Designing a minibinder against PqqD

The starting design is a 67-residue minibinder that lays its first helix against a largely helical patch of PqqD, a bacterial peptide chaperone in pyrroloquinoline quinone biosynthesis. Every structure and change in binding described here is predicted, not measured.

Target: MSPASAAAVPRVAPKARLQWDDVRNRHVLLYPEGLVILNHTGAEILGVCDGVRSLAEIVATLEQRYGASGLEPDVCALLDGLAAKGLVLYGP

Starting binder: LPLRLLIIYIMNEVKKRLGKKANKKRDEKVIKKAGAASSTEEAIRVMRKYLDEEEFEIAKRLLLQNV

Predicted starting complex, target first:
């Protein structure tokens, strides 16, 4: 059973922030204990996690953007991994 | 981090920059194999095998910018 459902509403946790790092030339997710270095697509996923769009809406947006299907497992893998670290929260 | 989605992004960007049409069977194969790679070197090796020289140079550069 996935920790997230299609109706879940993910957002970046209050203690973390998505930021562009000019030194690394990468997006990072910063938090008090450290950072997560993101690739291009990880940053795009988190950029649409606004606490308003459901997981289903996020997946649909990304599938349209990339011209692909079957992206839910990829999105969930990232979000669940960050949720396990307390960096992503799932709402109602 | 989602390597498969990164490879999809890279393949789309390569086609866009070179003005090429999709090669669906080849692209699916590259995405599957490179997306499942356990290392950057393996992903590069897969891309070198399936992409022509112009495509490979762009794809390699994009991948290395994201590792």
């Amino acid at each position: 059973m996935s920790p997230a459902s299609a109706a879940a509403v993910p957002r970046v946790a209050p203690k973390a922030r998505l930021q562009w790092d000019d030194v690394r030339n990468r997006h990072v997710l910063l938090y008090p204990e450290g950072l997560v270095i993101l690739n291009h697509t990880g940053a795009e996923i988190l950029g649409v996690c606004d606490g308003v769009r459901s997981l289903a809406e996020i997946v649909a947006t990304l599938e349209q953007r990339y011209g692909a299907s079957g992206l839910e497992p990829d999105v969930c893998a990232l979000l669940d991994g960050l949720a396990a670290k307390g960096l992503v929260l799932y709402g109602p | 981090l989602p390597l498969r989605l990164l490879i999809i992004y890279i393949m789309n960007e390569v086609k866009k920059r070179l003005g090429k049409k999709a090669n669906k069977k080849r692209d699916e194969k590259v995405i599957k194999k490179a997306g499942a790679a356990s290392s950057t070197e393996e992903a590069i090796r897969v891309m070198r095998k399936y992409l022509d020289e112009e495509e490979f140079e762009i794809a390699k550069r994009l991948l290395l910018q994201n590792v």

On that first helix, L5 sits among target T41, I45, Y66 and L71, flanked by binder I8 and Y9. Binder R4 forms a salt bridge with target D74, and N12 hydrogen-bonds to the target's Y66 backbone. From the binder's fourth helix, N66 reaches target R26, N39 and H40. Each variant alters the parent sequence, meaning the best binder so far, and only improvements are carried forward.

Q: What do P2N, in the opening loop, and L5F do?

A: They give a predicted gain and enter the parent sequence. F5 keeps leucine's contacts, adds target L62 and D74, and makes a backbone hydrogen bond to D74, although binder R4 loses its salt bridge. The larger ring probably fills this mostly hydrophobic pocket better, but N2, still against D74, may contribute.

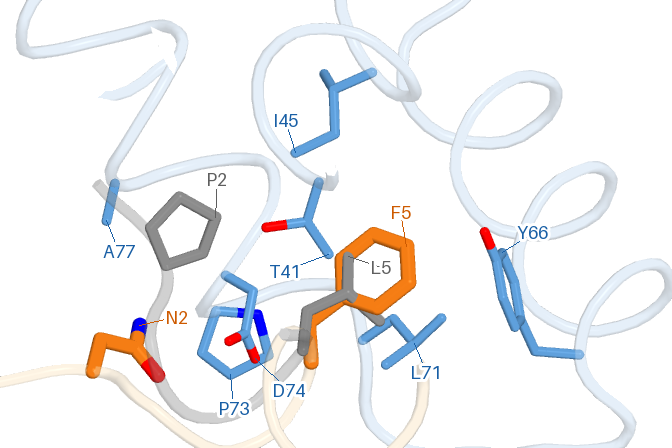
L5F and P2N near target T41, Y66 and D74, with old side chains gray, new ones orange and target residues blue. Only one of the repeated predictions is pictured each time, with dashes for its possible hydrogen bonds; the description keeps to bonds found in a majority of the models.

Q: How does N2M fare?

A: Predicted binding is about the same, so N2 stays. Methionine touches target P73 as well as D74, but an extra contact need not bring a benefit.

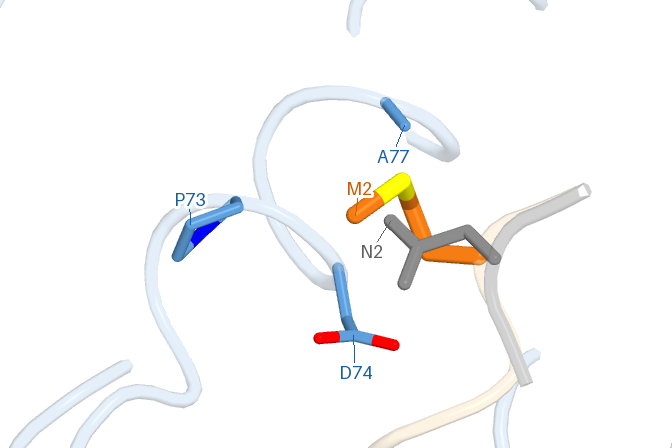
N2M beside target P73, D74 and A77.

Q: What about F5I with N12Q?

A: The modelled interaction gets much weaker. Isoleucine misses target I45, L62 and L71, which plausibly outweighs the hydrogen bond Q12 makes to the target's Y66 backbone.

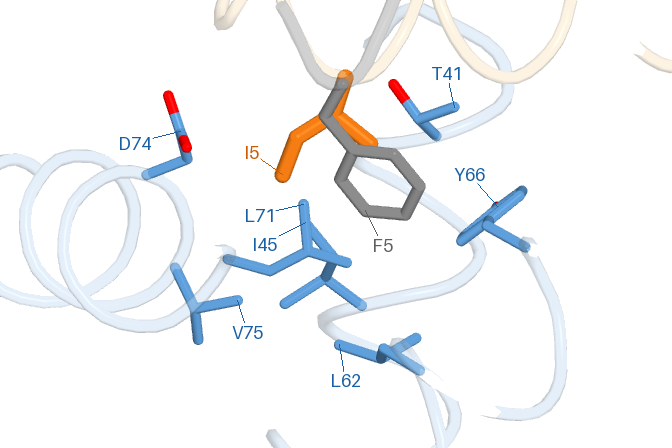
F5I among target T41, I45, L62, Y66 and L71.

Q: What happens with N12I alone?

A: This variant is predicted to bind more tightly and becomes the parent sequence. Both side chains only graze target Y66, and binder Y9 loses its contact there, so the contacts do not explain the gain.

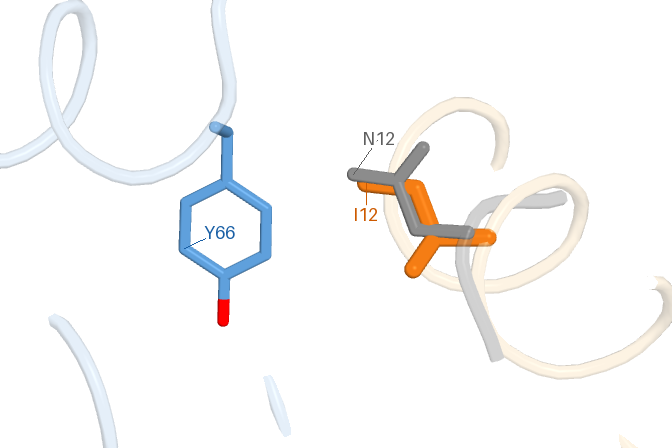
N12I beside target Y66.

Q: What follows from R4M and N66S?

A: A large predicted loss follows, with no reliable placement of the binder. In the parent sequence, R4 hydrogen-bonds to the backbone of target S69, and N66 to that of target H40. Methionine's side chain cannot donate such a bond and serine's is shorter, so either substitution could be responsible.

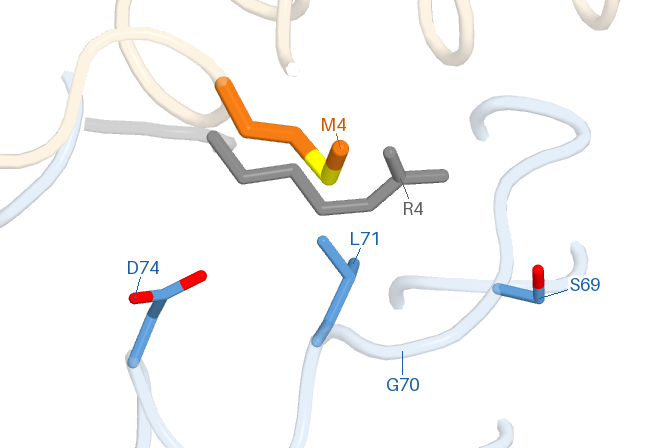
R4M near target S69, G70 and D74.

Q: How do L3A, F5R and N66K fare together?

A: The variant is predicted to bind far more weakly, and its position is uncertain. Binder L3 only brushes target D74. Putting charged arginine into F5's hydrophobic pocket or disturbing N66's bonds seems the likelier cause.

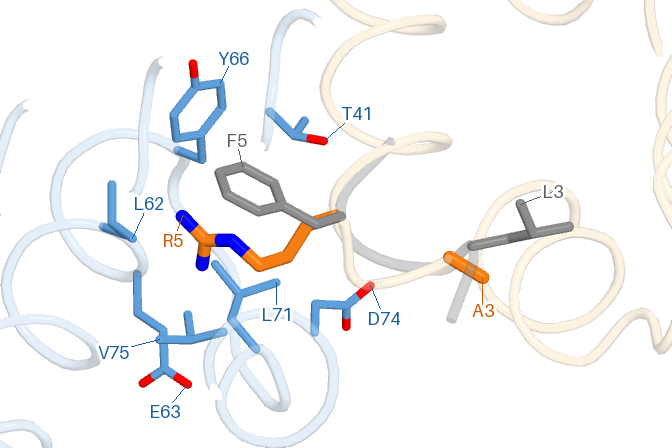
F5R and L3A laid onto the earlier pose, near target T41, L62, Y66 and D74.

Q: What comes of N2I, F5Y and L6M?

A: The predicted loss is large, and no dependable complex emerges. Tyrosine adds a hydroxyl to the pocket-filling ring, a possible problem that cannot be separated here from the substitutions beside target D74 and T41.

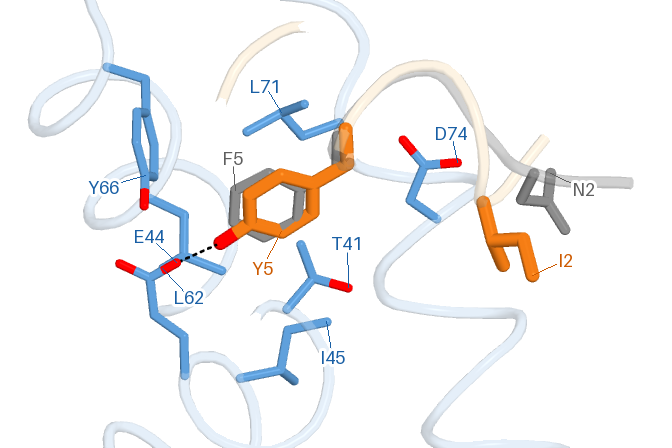
F5Y and N2I near target T41, I45, Y66 and D74.

Q: And F5Y paired with I8F?

A: Modelled binding is much weaker, without a settled arrangement. Binder F5 and I8 both rest against target Y66, so enlarging them may crowd that face of the helix.

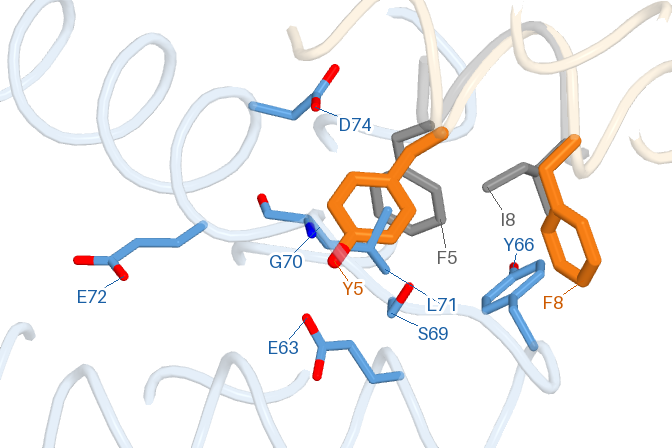
F5Y and I8F laid onto the earlier pose, near target Y66, L71 and D74.

Q: What do R4K, I12Q and K15N, all in the first helix, do?

A: The modelled interaction gets stronger, and all three join the parent sequence. K4 keeps the bond to target S69 and adds one from its own backbone to target D74. Q12's amide reaches the target's Y66 backbone, and binder L6 settles against target T41. Position 15 makes no lasting contact before or after. The new bonds may help, but no substitution earns sole credit.

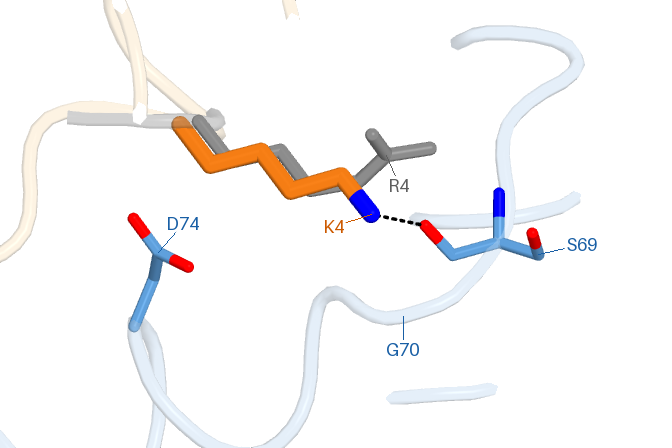
R4K beside target S69, G70 and D74.

Q: What does F5Y do by itself?

A: It causes a large predicted loss, and the binder cannot be placed with confidence. Only a hydroxyl is added, suggesting that the pocket around target I45, L62 and L71 lacks either room or a bonding partner for it.

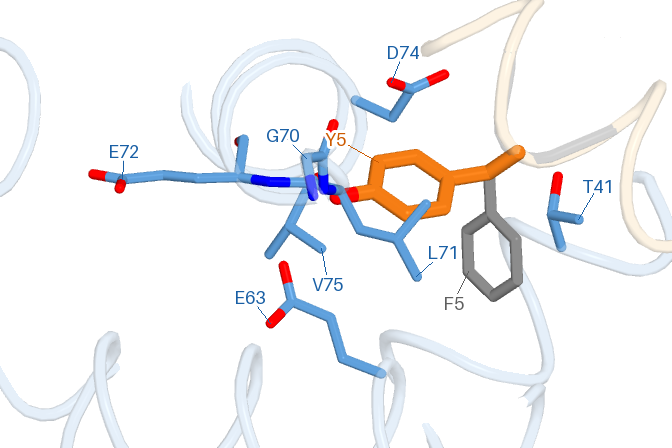
F5Y laid onto the earlier pose, near target T41, L71 and D74.

Q: How about N2I with Q12M?

A: This pair is predicted to bind more weakly. I2 adds target P73 to the contacts with D74 and A77, while M12 leans on target Y66 without glutamine's hydrogen bond. That lost bond may matter, though isoleucine's earlier gain at position 12 comes without it.

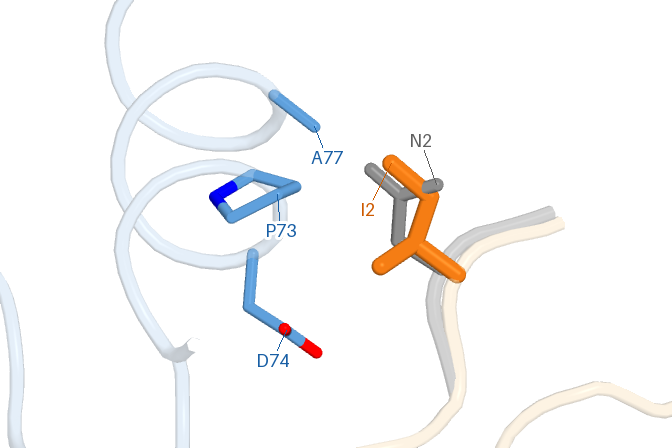
N2I beside target P73, D74 and A77.

Q: What is the effect of N23D and N66S?

A: Predicted binding falls sharply. Binder position 23, in a loop, has no steady contact in either form. S66 holds on to target N39 but loses the bond to the H40 backbone, perhaps because serine is too short. An effect of D23's charge remains possible.

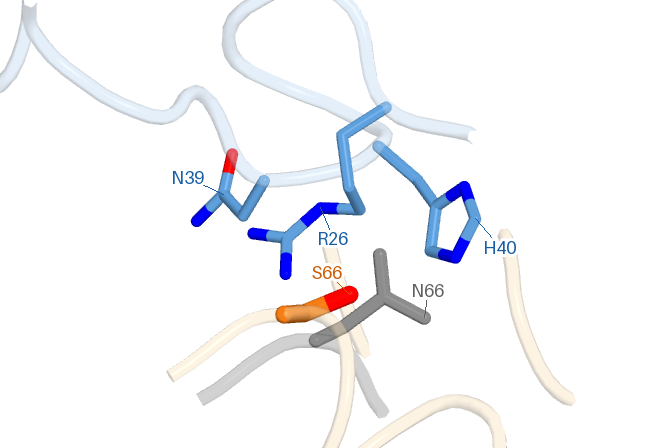
N66S near target R26, N39 and H40.

Q: Where do L3M, L6S and N66K lead?

A: They lead to a large predicted loss. M3 remains peripheral, and S6 trades packing for a hydrogen bond with target T41. K66 only skims target R26 and N39, giving up the bonds to N39 and H40, which is probably the costlier change.

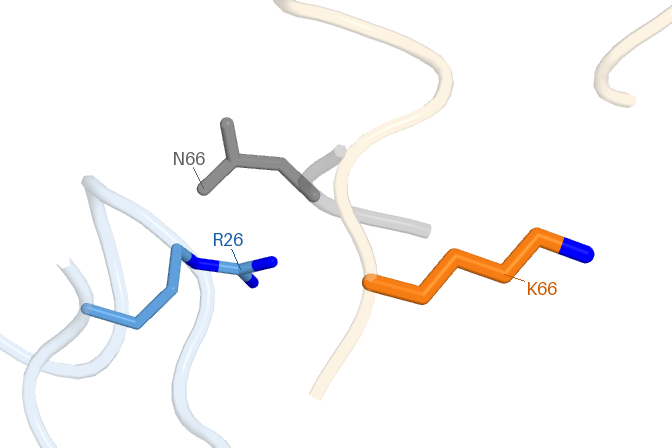
N66K near target R26, with the old binder laid onto the new pose.

Q: What if F5L accompanies N66F?

A: The modelled interaction gets far weaker, leaving no trustworthy contacts to read. Leucine presumably fills less of the pocket, and phenylalanine at binder position 66 has no amide to offer the target backbone.

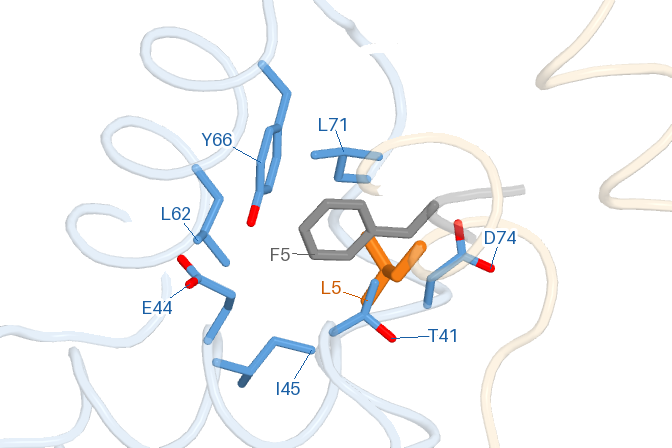
F5L among target T41, I45, L62, Y66 and L71.

Q: How do F5D and Y9W fare?

A: They bring a large predicted loss and no convincing placement. Burying a charged aspartate near target D74 is likely costly, while tryptophan adds bulk where binder Y9 meets target H40.

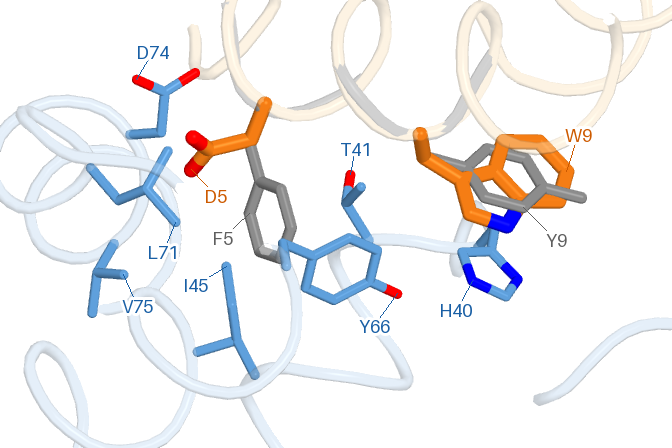
F5D and Y9W laid onto the earlier pose, near target H40, T41, Y66 and D74.

Q: What does F5I do alone?

A: The variant is predicted to bind much more weakly, with its position unresolved. The shorter, branched side chain probably cannot span the pocket as the ring does, consistent with the contacts lost when F5I accompanies N12Q.

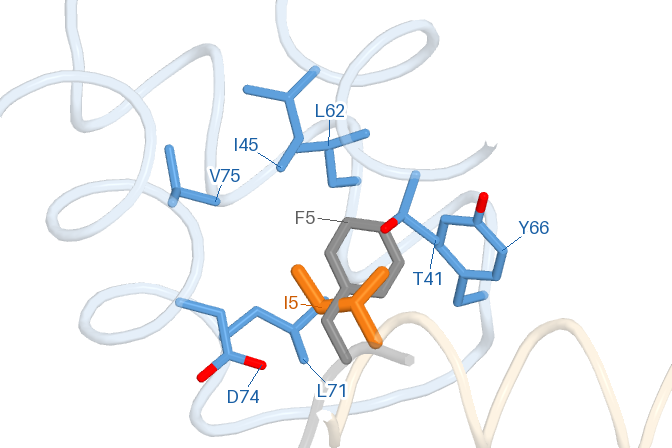
F5I among target T41, I45, L62, Y66 and L71.

The best design carries P2N, R4K, L5F, N12Q and K15N. Its complex is confidently modelled, and it is predicted to bind far more tightly than the start.

Final binder: LNLKFLIIYIMQEVNKRLGKKANKKRDEKVIKKAGAASSTEEAIRVMRKYLDEEEFEIAKRLLLQNV

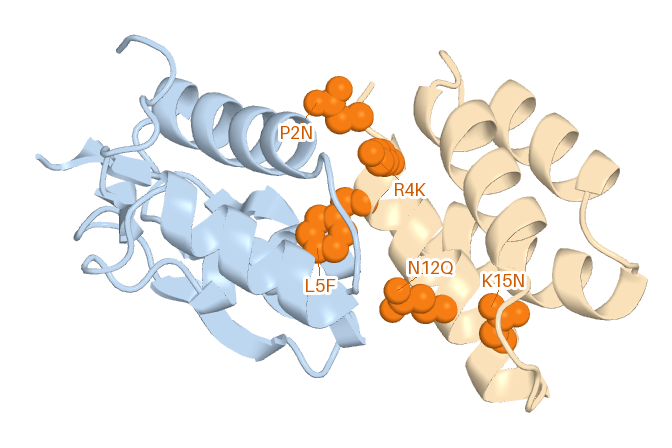
The final complex, with the target pale blue, the binder pale orange and side chains that differ from the start as orange spheres.

Above all, the predictions favor phenylalanine at binder position 5, in the pocket formed by target T41, I45, L62, Y66 and L71. Tyrosine and isoleucine each cause a large predicted loss alone, and variants with a charge there also fare poorly. At binder position 66 they favor asparagine, bonded to target N39 and H40. Serine, lysine and phenylalanine all accompany large predicted losses, though always alongside other substitutions.

Around these anchors, the favored binder sets L6, I8 and Y9 against target T41, Y66 and H40 respectively, while K4 and Q12 offer hydrogen bonds to the target backbone at S69 and Y66. Position 12 accepts more than one kind of side chain, and extra hydrophobic contact at position 2 brings no predicted benefit.